# A nanobody against a Corallococcus zinc ribbon protein

The target was a zinc ribbon domain-containing protein from Corallococcus, or possibly one domain of it. Its site combined helices and loops, with hydrophobic side chains lying beside acidic ones.

Target sequence: MPPRRTYEEDAELTRYVLRYYQHLATDVERKAYRVSSIPHWDVVPAEGPLAHPLVRKWYGLDDLAVLAALEQGTEALLRRMRDRVLKEHADAVFIHRCPRCERIVETPKARQCLWCGHDWHARQG

Starting nanobody: QVQLVETGGGLVQAGGSLRLSCVASGGTSSINAVGWFRQAPGKERDFVAGIIWSSGNTYYQDSVKGRFTISRDNAKNTVYLQMNSLKPEDTAVYYCKAYRLRFGGGVLVNSVWGRGTLVTVSS

The predicted pose of the binder on its target:
Amino acid sequence: MPPRRTYEEDAELTRYVLRYYQHLATDVERKAYRVSSIPHWDVVPAEGPLAHPLVRKWYGLDDLAVLAALEQGTEALLRRMRDRVLKEHADAVFIHRCPRCERIVETPKARQCLWCGHDWHARQG
Amino acid sequence: QVQLVETGGGLVQAGGSLRLSCVASGGTSSINAVGWFRQAPGKERDFVAGIIWSSGNTYYQDSVKGRFTISRDNAKNTVYLQMNSLKPEDTAVYYCKAYRLRFGGGVLVNSVWGRGTLVTVSS
């Protein structure tokens, strides 16, 4: 079944790296992403539910590097993390692409491209 | 809306001291951290020192450790940069920057800059 989204190389690369290589993220990146993933962020940290010291530590709200990482928004954060992981861990990172259309496939071990339908189950022994 | 005004810049001889002030006004309850940055002619703004508003934790660029001290006075909404043992290479426009958590829209930190104050260190 084809994906319900339009293929966009930059977004697919970011999504793939985040899903399969997040263990290579730095502590700052993990905390910044954790803050960026809070739905309905309505509270000022100094005076709200996020004032508790352990909660602030969990989110890195007292870490200047985390605050700086969030300045350009979530998309920019994830692109920088992606680029850093690809640069620093090039030997450990495998970006699986369809052998026919060269689009990034859903998983590192996929045997079918859901974008173009190409299937390579018979090639693997 | 947060506004930042820096004062305390000036001309000083190498080995001297200056104290910069960054006074915050408007909406200051949303400030999470304040940083000092500096920009020499023809160069980008470089981080100098930072302080977390709630905890008081401080951060320093290696080249200023032991010479510069960042501090805050919450009653006056003011952050200070005490600069000792100044060197000609410290000559720059110094800017304060407030890091503000905000909500909605996927942009969670919105930063505000002051207008800057010139520090000139003569040899």

Numbering runs sequentially along each chain, without an antibody scheme. All structures and outcomes here were computed, and none was measured. Each mutant was made from the best binder so far, called the reference.

## CDR3 and the target's leucines

The first mutant combined S to T at position 55, Y to A at 99 and L to F at 108. On the target, these residues had respectively grazed D62, covered L64, L67, A68 and E71, and touched V35, S36 and W41. The prediction: a far worse binder. No reliable pose emerged, though removing the tyrosine ring may have left a gap.

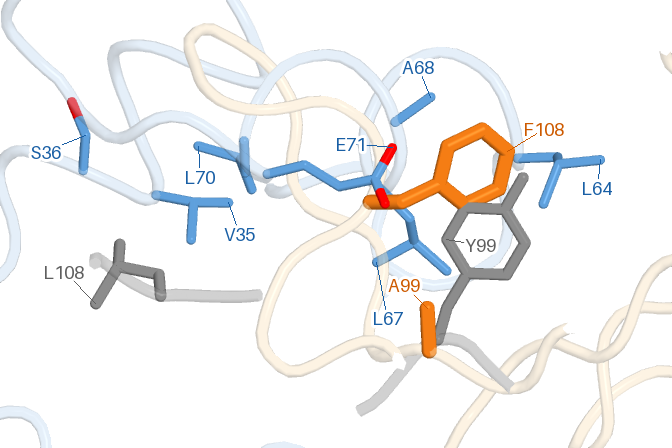
Mutations at binder positions 99 and 108, overlaid on the reference pose near target V35, S36 and L67, with old side chains gray, new ones orange and target residues blue. In every panel, a dashed line is a polar contact in that particular model; the text counts only contacts that most of the models share.

## CDR2 and the loop around target D62

Next came S to A at position 54, which had hydrogen-bonded to target D62, and V to I at 107, which had brushed target E71. When these were applied, predicted binding went down. The pose was uncertain, but alanine cannot make that side-chain bond.

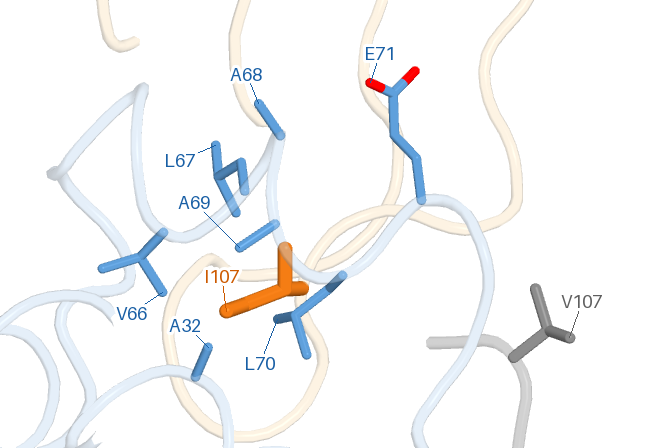
V to I at position 107, overlaid on the reference pose near target L70 and E71.

S to D at position 54 replaced the same hydrogen-bonding serine, alongside S to M at 29, which had lacked steady contacts. Put simply, this binder was predicted to stick far less tightly. It had no dependable pose; repulsion from target D62 was one plausible cause.

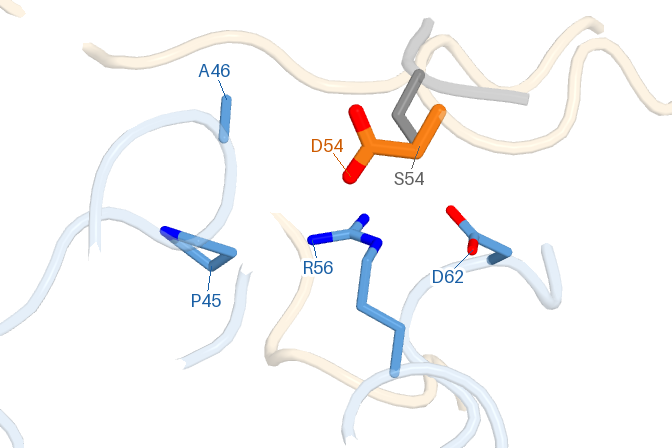
S to D at position 54, overlaid on the reference pose near target R56 and D62.

G to F at positions 50 and 104 replaced glycines skimming target L64 and W41. They accompanied L to Q at 108, previously against target V35, S36 and W41, and V to W at 109, previously against target L67, L70 and E71. With these, modelled association seemed to deteriorate sharply. Added bulk may have caused crowding, though no trustworthy pose showed it.

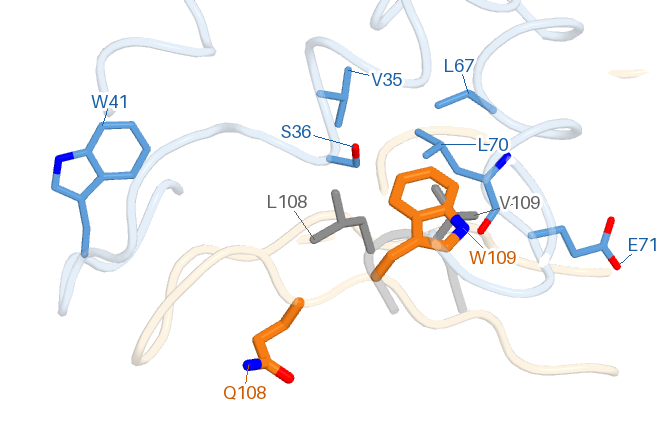
V to W at position 109 and L to Q at 108, near target W41, L67 and L70.

Another mutant carried S to L at position 54, Y to L at 59 and 99, and G to Y at 104. Binder S54 and Y59 had bonded to target D62, both tyrosines had touched target L64, and G104 had grazed target W41. These changes decreased predicted affinity. Placement was unclear, but leucine could supply neither hydrogen bond.

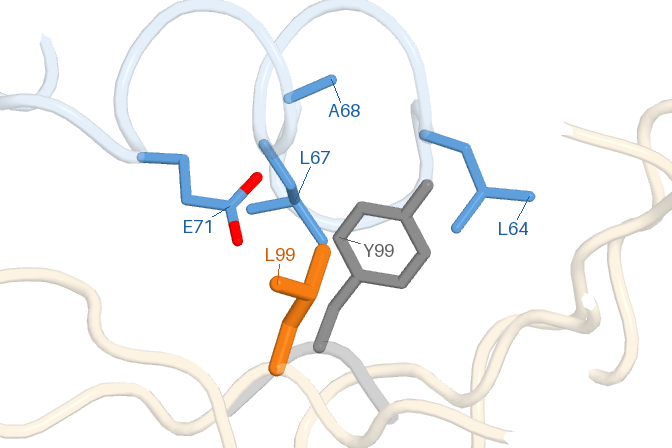
Y to L at position 99, near target L64, L67 and E71.

I to F at position 52 altered a residue resting on target D62 and L64, while G to D at 106 altered one grazing target G73. The prediction: a better binder, which became the reference. Binder F52 spanned target L61 through L64, and D106 made no steady contact. Binder S55 and N57 took over from S54 in bonding to target D62, while Y59 lost its packing against target L64. The broader ring probably helped, although it was not tested alone.

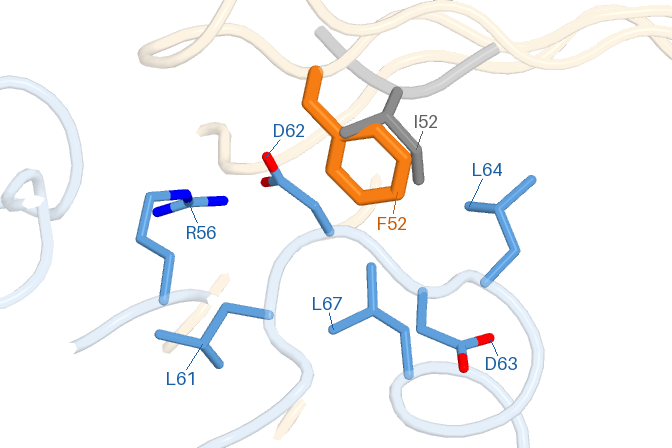
I to F at position 52, beside target L61 through L64.

Y to I at position 59 removed a hydroxyl bonded to target D62's backbone, and V to Y at 107 enlarged a residue now without steady contacts. When both were applied, computed binding fell steeply. The pose was unresolved, leaving the lost bond only a suspect.

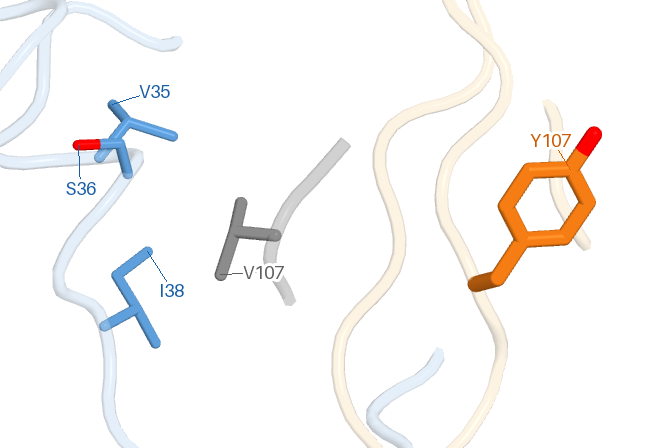
V to Y at position 107, overlaid on the reference pose near target V35, S36 and I38.

## CDR1 and CDR3 around target L61

L to F at position 101, which had lain against target P45 and L61, came with G to R at 105, which had no steady partner. This binder was predicted to stick much less tightly. Without a credible pose, the effects of size and charge remained unexplained.

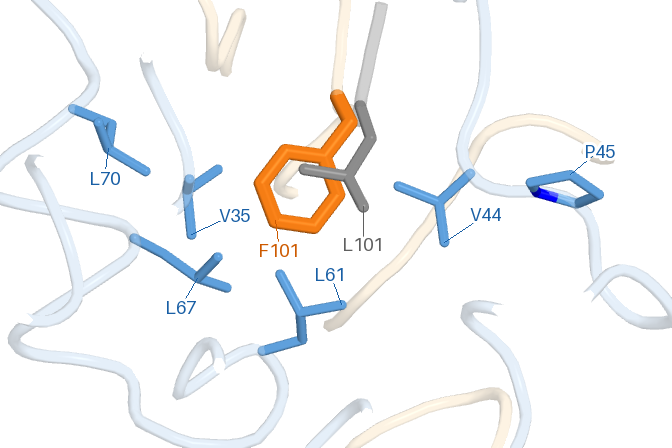
L to F at position 101, near target P45 and L61.

The next mutant had N to L at position 32, F to Y at 103 and V to L at 107. Binder N32 had hydrogen-bonded to target R56 and the L61 backbone, F103 had touched target I38 and L50, and V107 had been free. With these, predicted association seemed to weaken. The new residues met target L67, V43 and I38, respectively, perhaps too little here to repay the lost bonds.

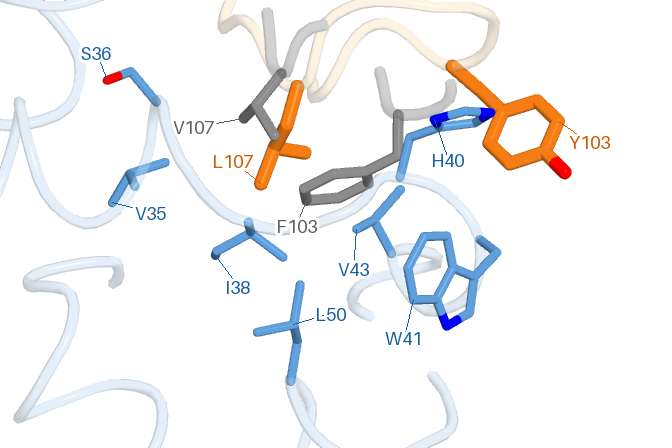
F to Y at position 103 and V to L at 107, near target I38, V43 and L50.

N to Y at position 32 replaced that same asparagine, together with W to I at 53, previously without steady contact, and S to T at 55, previously bonded to target D62. These changes greatly decreased modelled affinity. No convincing pose formed, possibly because the polar network was disturbed.

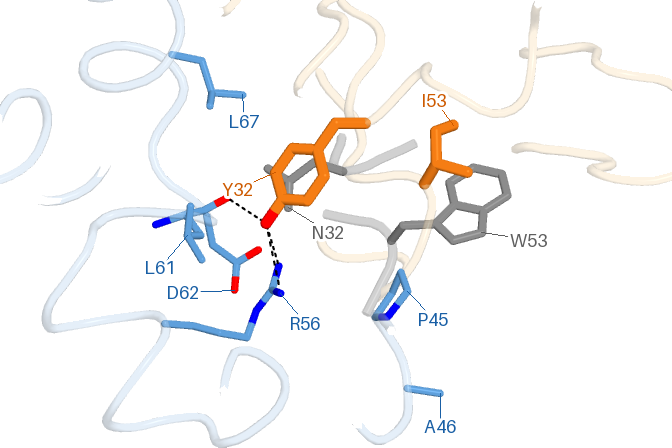
N to Y at position 32 and W to I at 53, near target R56, L61 and D62.

## CDR3 between target S36 and E75

V to Y at position 107, L to R at 108 and N to E at 110 all replaced residues lacking steady contacts. The prediction: a better binder, carried forward as the reference. Binder Y107 lay against target E71, Q72 and G73. Binder R108 touched target V35 and S36 and hydrogen-bonded to the S36 and I38 backbones, while E110 stayed free. Arginine's reach and hydrogen-bond donors plausibly suited that exposed backbone. The same tyrosine had appeared in a losing mutant, so its companions mattered.

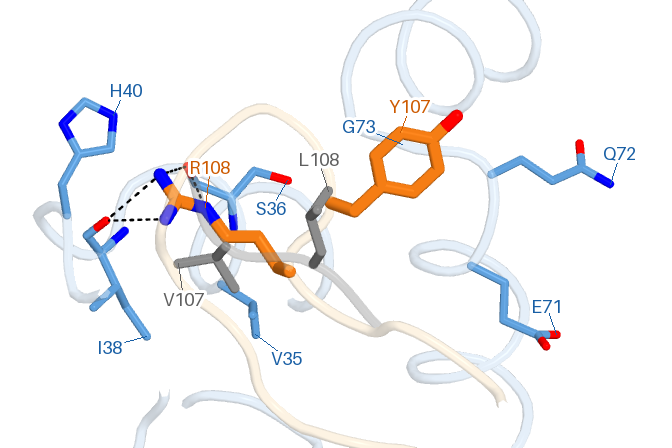
L to R at position 108 and V to Y at 107, near target S36, I38 and Q72.

Y to G at position 99 and V to Y at 109 changed residues that together covered target L64, L67, L70 and E71. When they were applied, expected binding dropped sharply. No pose was dependable, but a cavity beside an oversized neighbor could have spoiled the fit.

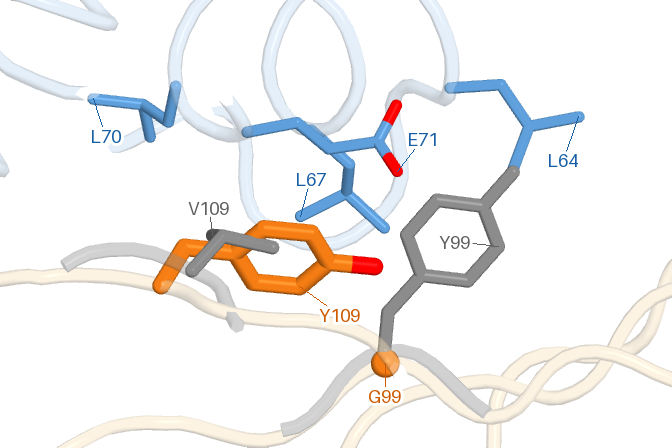
Y to G at position 99 and V to Y at 109, overlaid on the reference pose near target L67 and L70.

Then came N to L at position 32, S to G at 54, Y to K at 99 and Y to V at 107. Their respective target partners had been R56 and L61; R56; L64, L67 and E71; and E71 through G73. Put simply, this binder was predicted to stick more tightly, and it became the reference.

The pose shifted. Binder L32 and K99 touched target L67, and K99 replaced binder K97 in a salt bridge with target E71. Binder V107 met target S36 and paired backbones with target T74, D106 bonded to target E75's backbone, and G54 made only glancing contact. Binder R108 moved from target V35 to G73, and F47 left target L64. Lysine offers both a hydrocarbon stem and a positive tip, which may have suited this spot better than alanine, leucine or glycine, though no mutation was isolated.

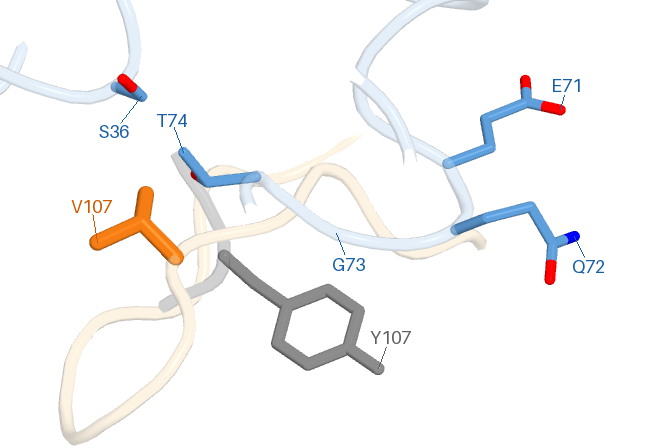
Y to V at position 107, near target S36 and E71 through T74.

S to I at position 29, F to M at 103 and V to E at 109 followed. Binder S29 had grazed target V43 and V44, F103 had touched target H40, and V109 had rested on target L67 and L70, pairing backbones with the latter. With these, modelled association seemed to deteriorate badly. The pose was uncertain, but burying a charge among leucines would likely be costly.

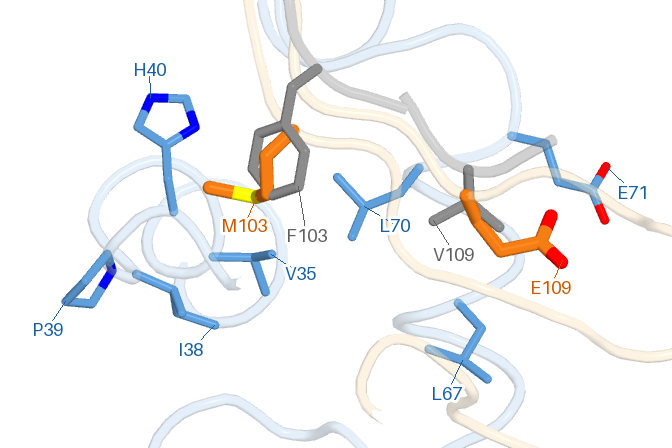
V to E at position 109 and F to M at 103, near target H40, L67 and L70.

## The target loops at D62 and G73

S to Q at position 29, S to A at 55, N to L at 57 and R to H at 108 came together. Binder S29 had skimmed target V43 and V44, S55 and N57 had bonded to target D62, and R108 had touched target G73. These changes greatly decreased predicted affinity. In a shifted pose, the new residues made faint contacts at most. Losing both hydrogen bonds probably contributed.

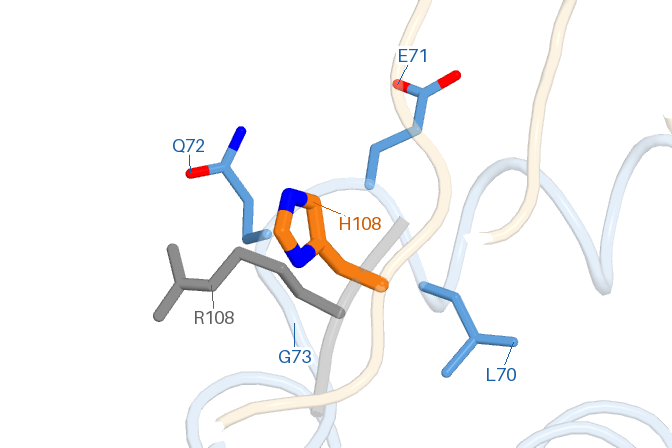
R to H at position 108, near target L70 through G73.

Another mutant joined S to I at position 29, F to Y at 52, V to H at 107 and R to N at 108. Their respective target contacts had been V43 and V44, faintly; L61 through L64; S36 and T74; and G73. The prediction: a far worse binder. No reliable contacts were available to explain why.

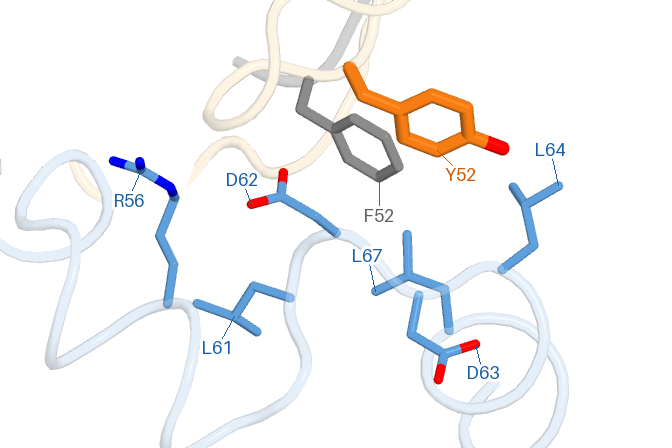
F to Y at position 52, beside target L61 through L64.

S to H at position 55 came with D to K at 106 and R to Y at 108. Binder S55 had engaged target R56 and D62, D106 had bonded to the target's T74 and E75 backbones despite E75's like charge, and R108 had touched target G73. When these were applied, predicted binding fell steeply. No clear pose remained; lost hydrogen bonds may have outweighed any relief of repulsion.

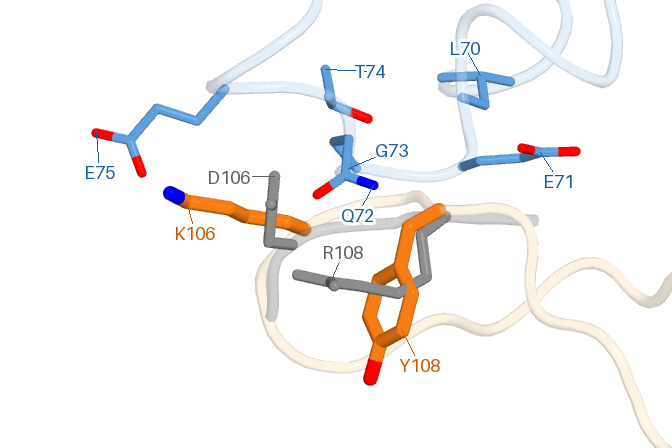
D to K at position 106 and R to Y at 108, overlaid on the reference pose near target G73, T74 and E75.

## The whole interface

The best design was the mutant that introduced K99. It was predicted to bind far better than the start, with moderate confidence in its interface, and its retained mutations gave L32, F52, G54, K99, D106, R108 and E110.

Final sequence: QVQLVETGGGLVQAGGSLRLSCVASGGTSSILAVGWFRQAPGKERDFVAGIFWGSGNTYYQDSVKGRFTISRDNAKNTVYLQMNSLKPEDTAVYYCKAKRLRFGGDVRVESVWGRGTLVTVSS

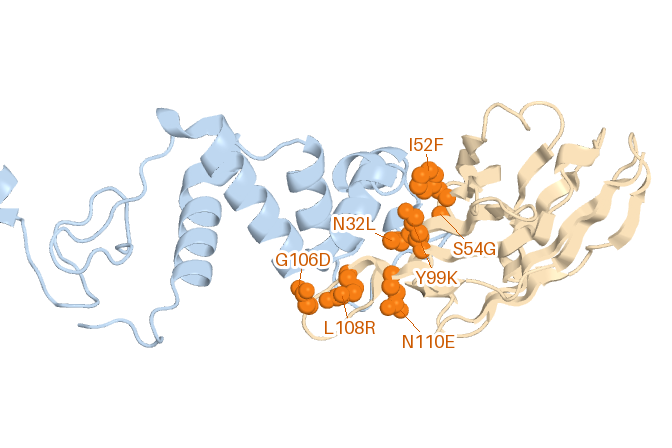
The final complex, with the target pale blue, the binder pale orange and side chains differing from the start as orange spheres.

The predictions favored a phenylalanine ring at binder position 52 against target L61 through L64, with small hydrogen-bond donors at 55 and 57 facing target D62. They favored aliphatic residues at 32 and 109 against target L67, and a long, positive side chain at 99 reaching target E71. Binder Y59, L101 and F103 added packing, while D106, V107 and V109 bonded to the target backbone.

The predictions disfavored mutants that removed donors to target D62, put bulk or charge at binder position 109, shrank position 99 to alanine or glycine, or replaced binder R108. Because mutations always came in groups, each of these preferences remained an inference.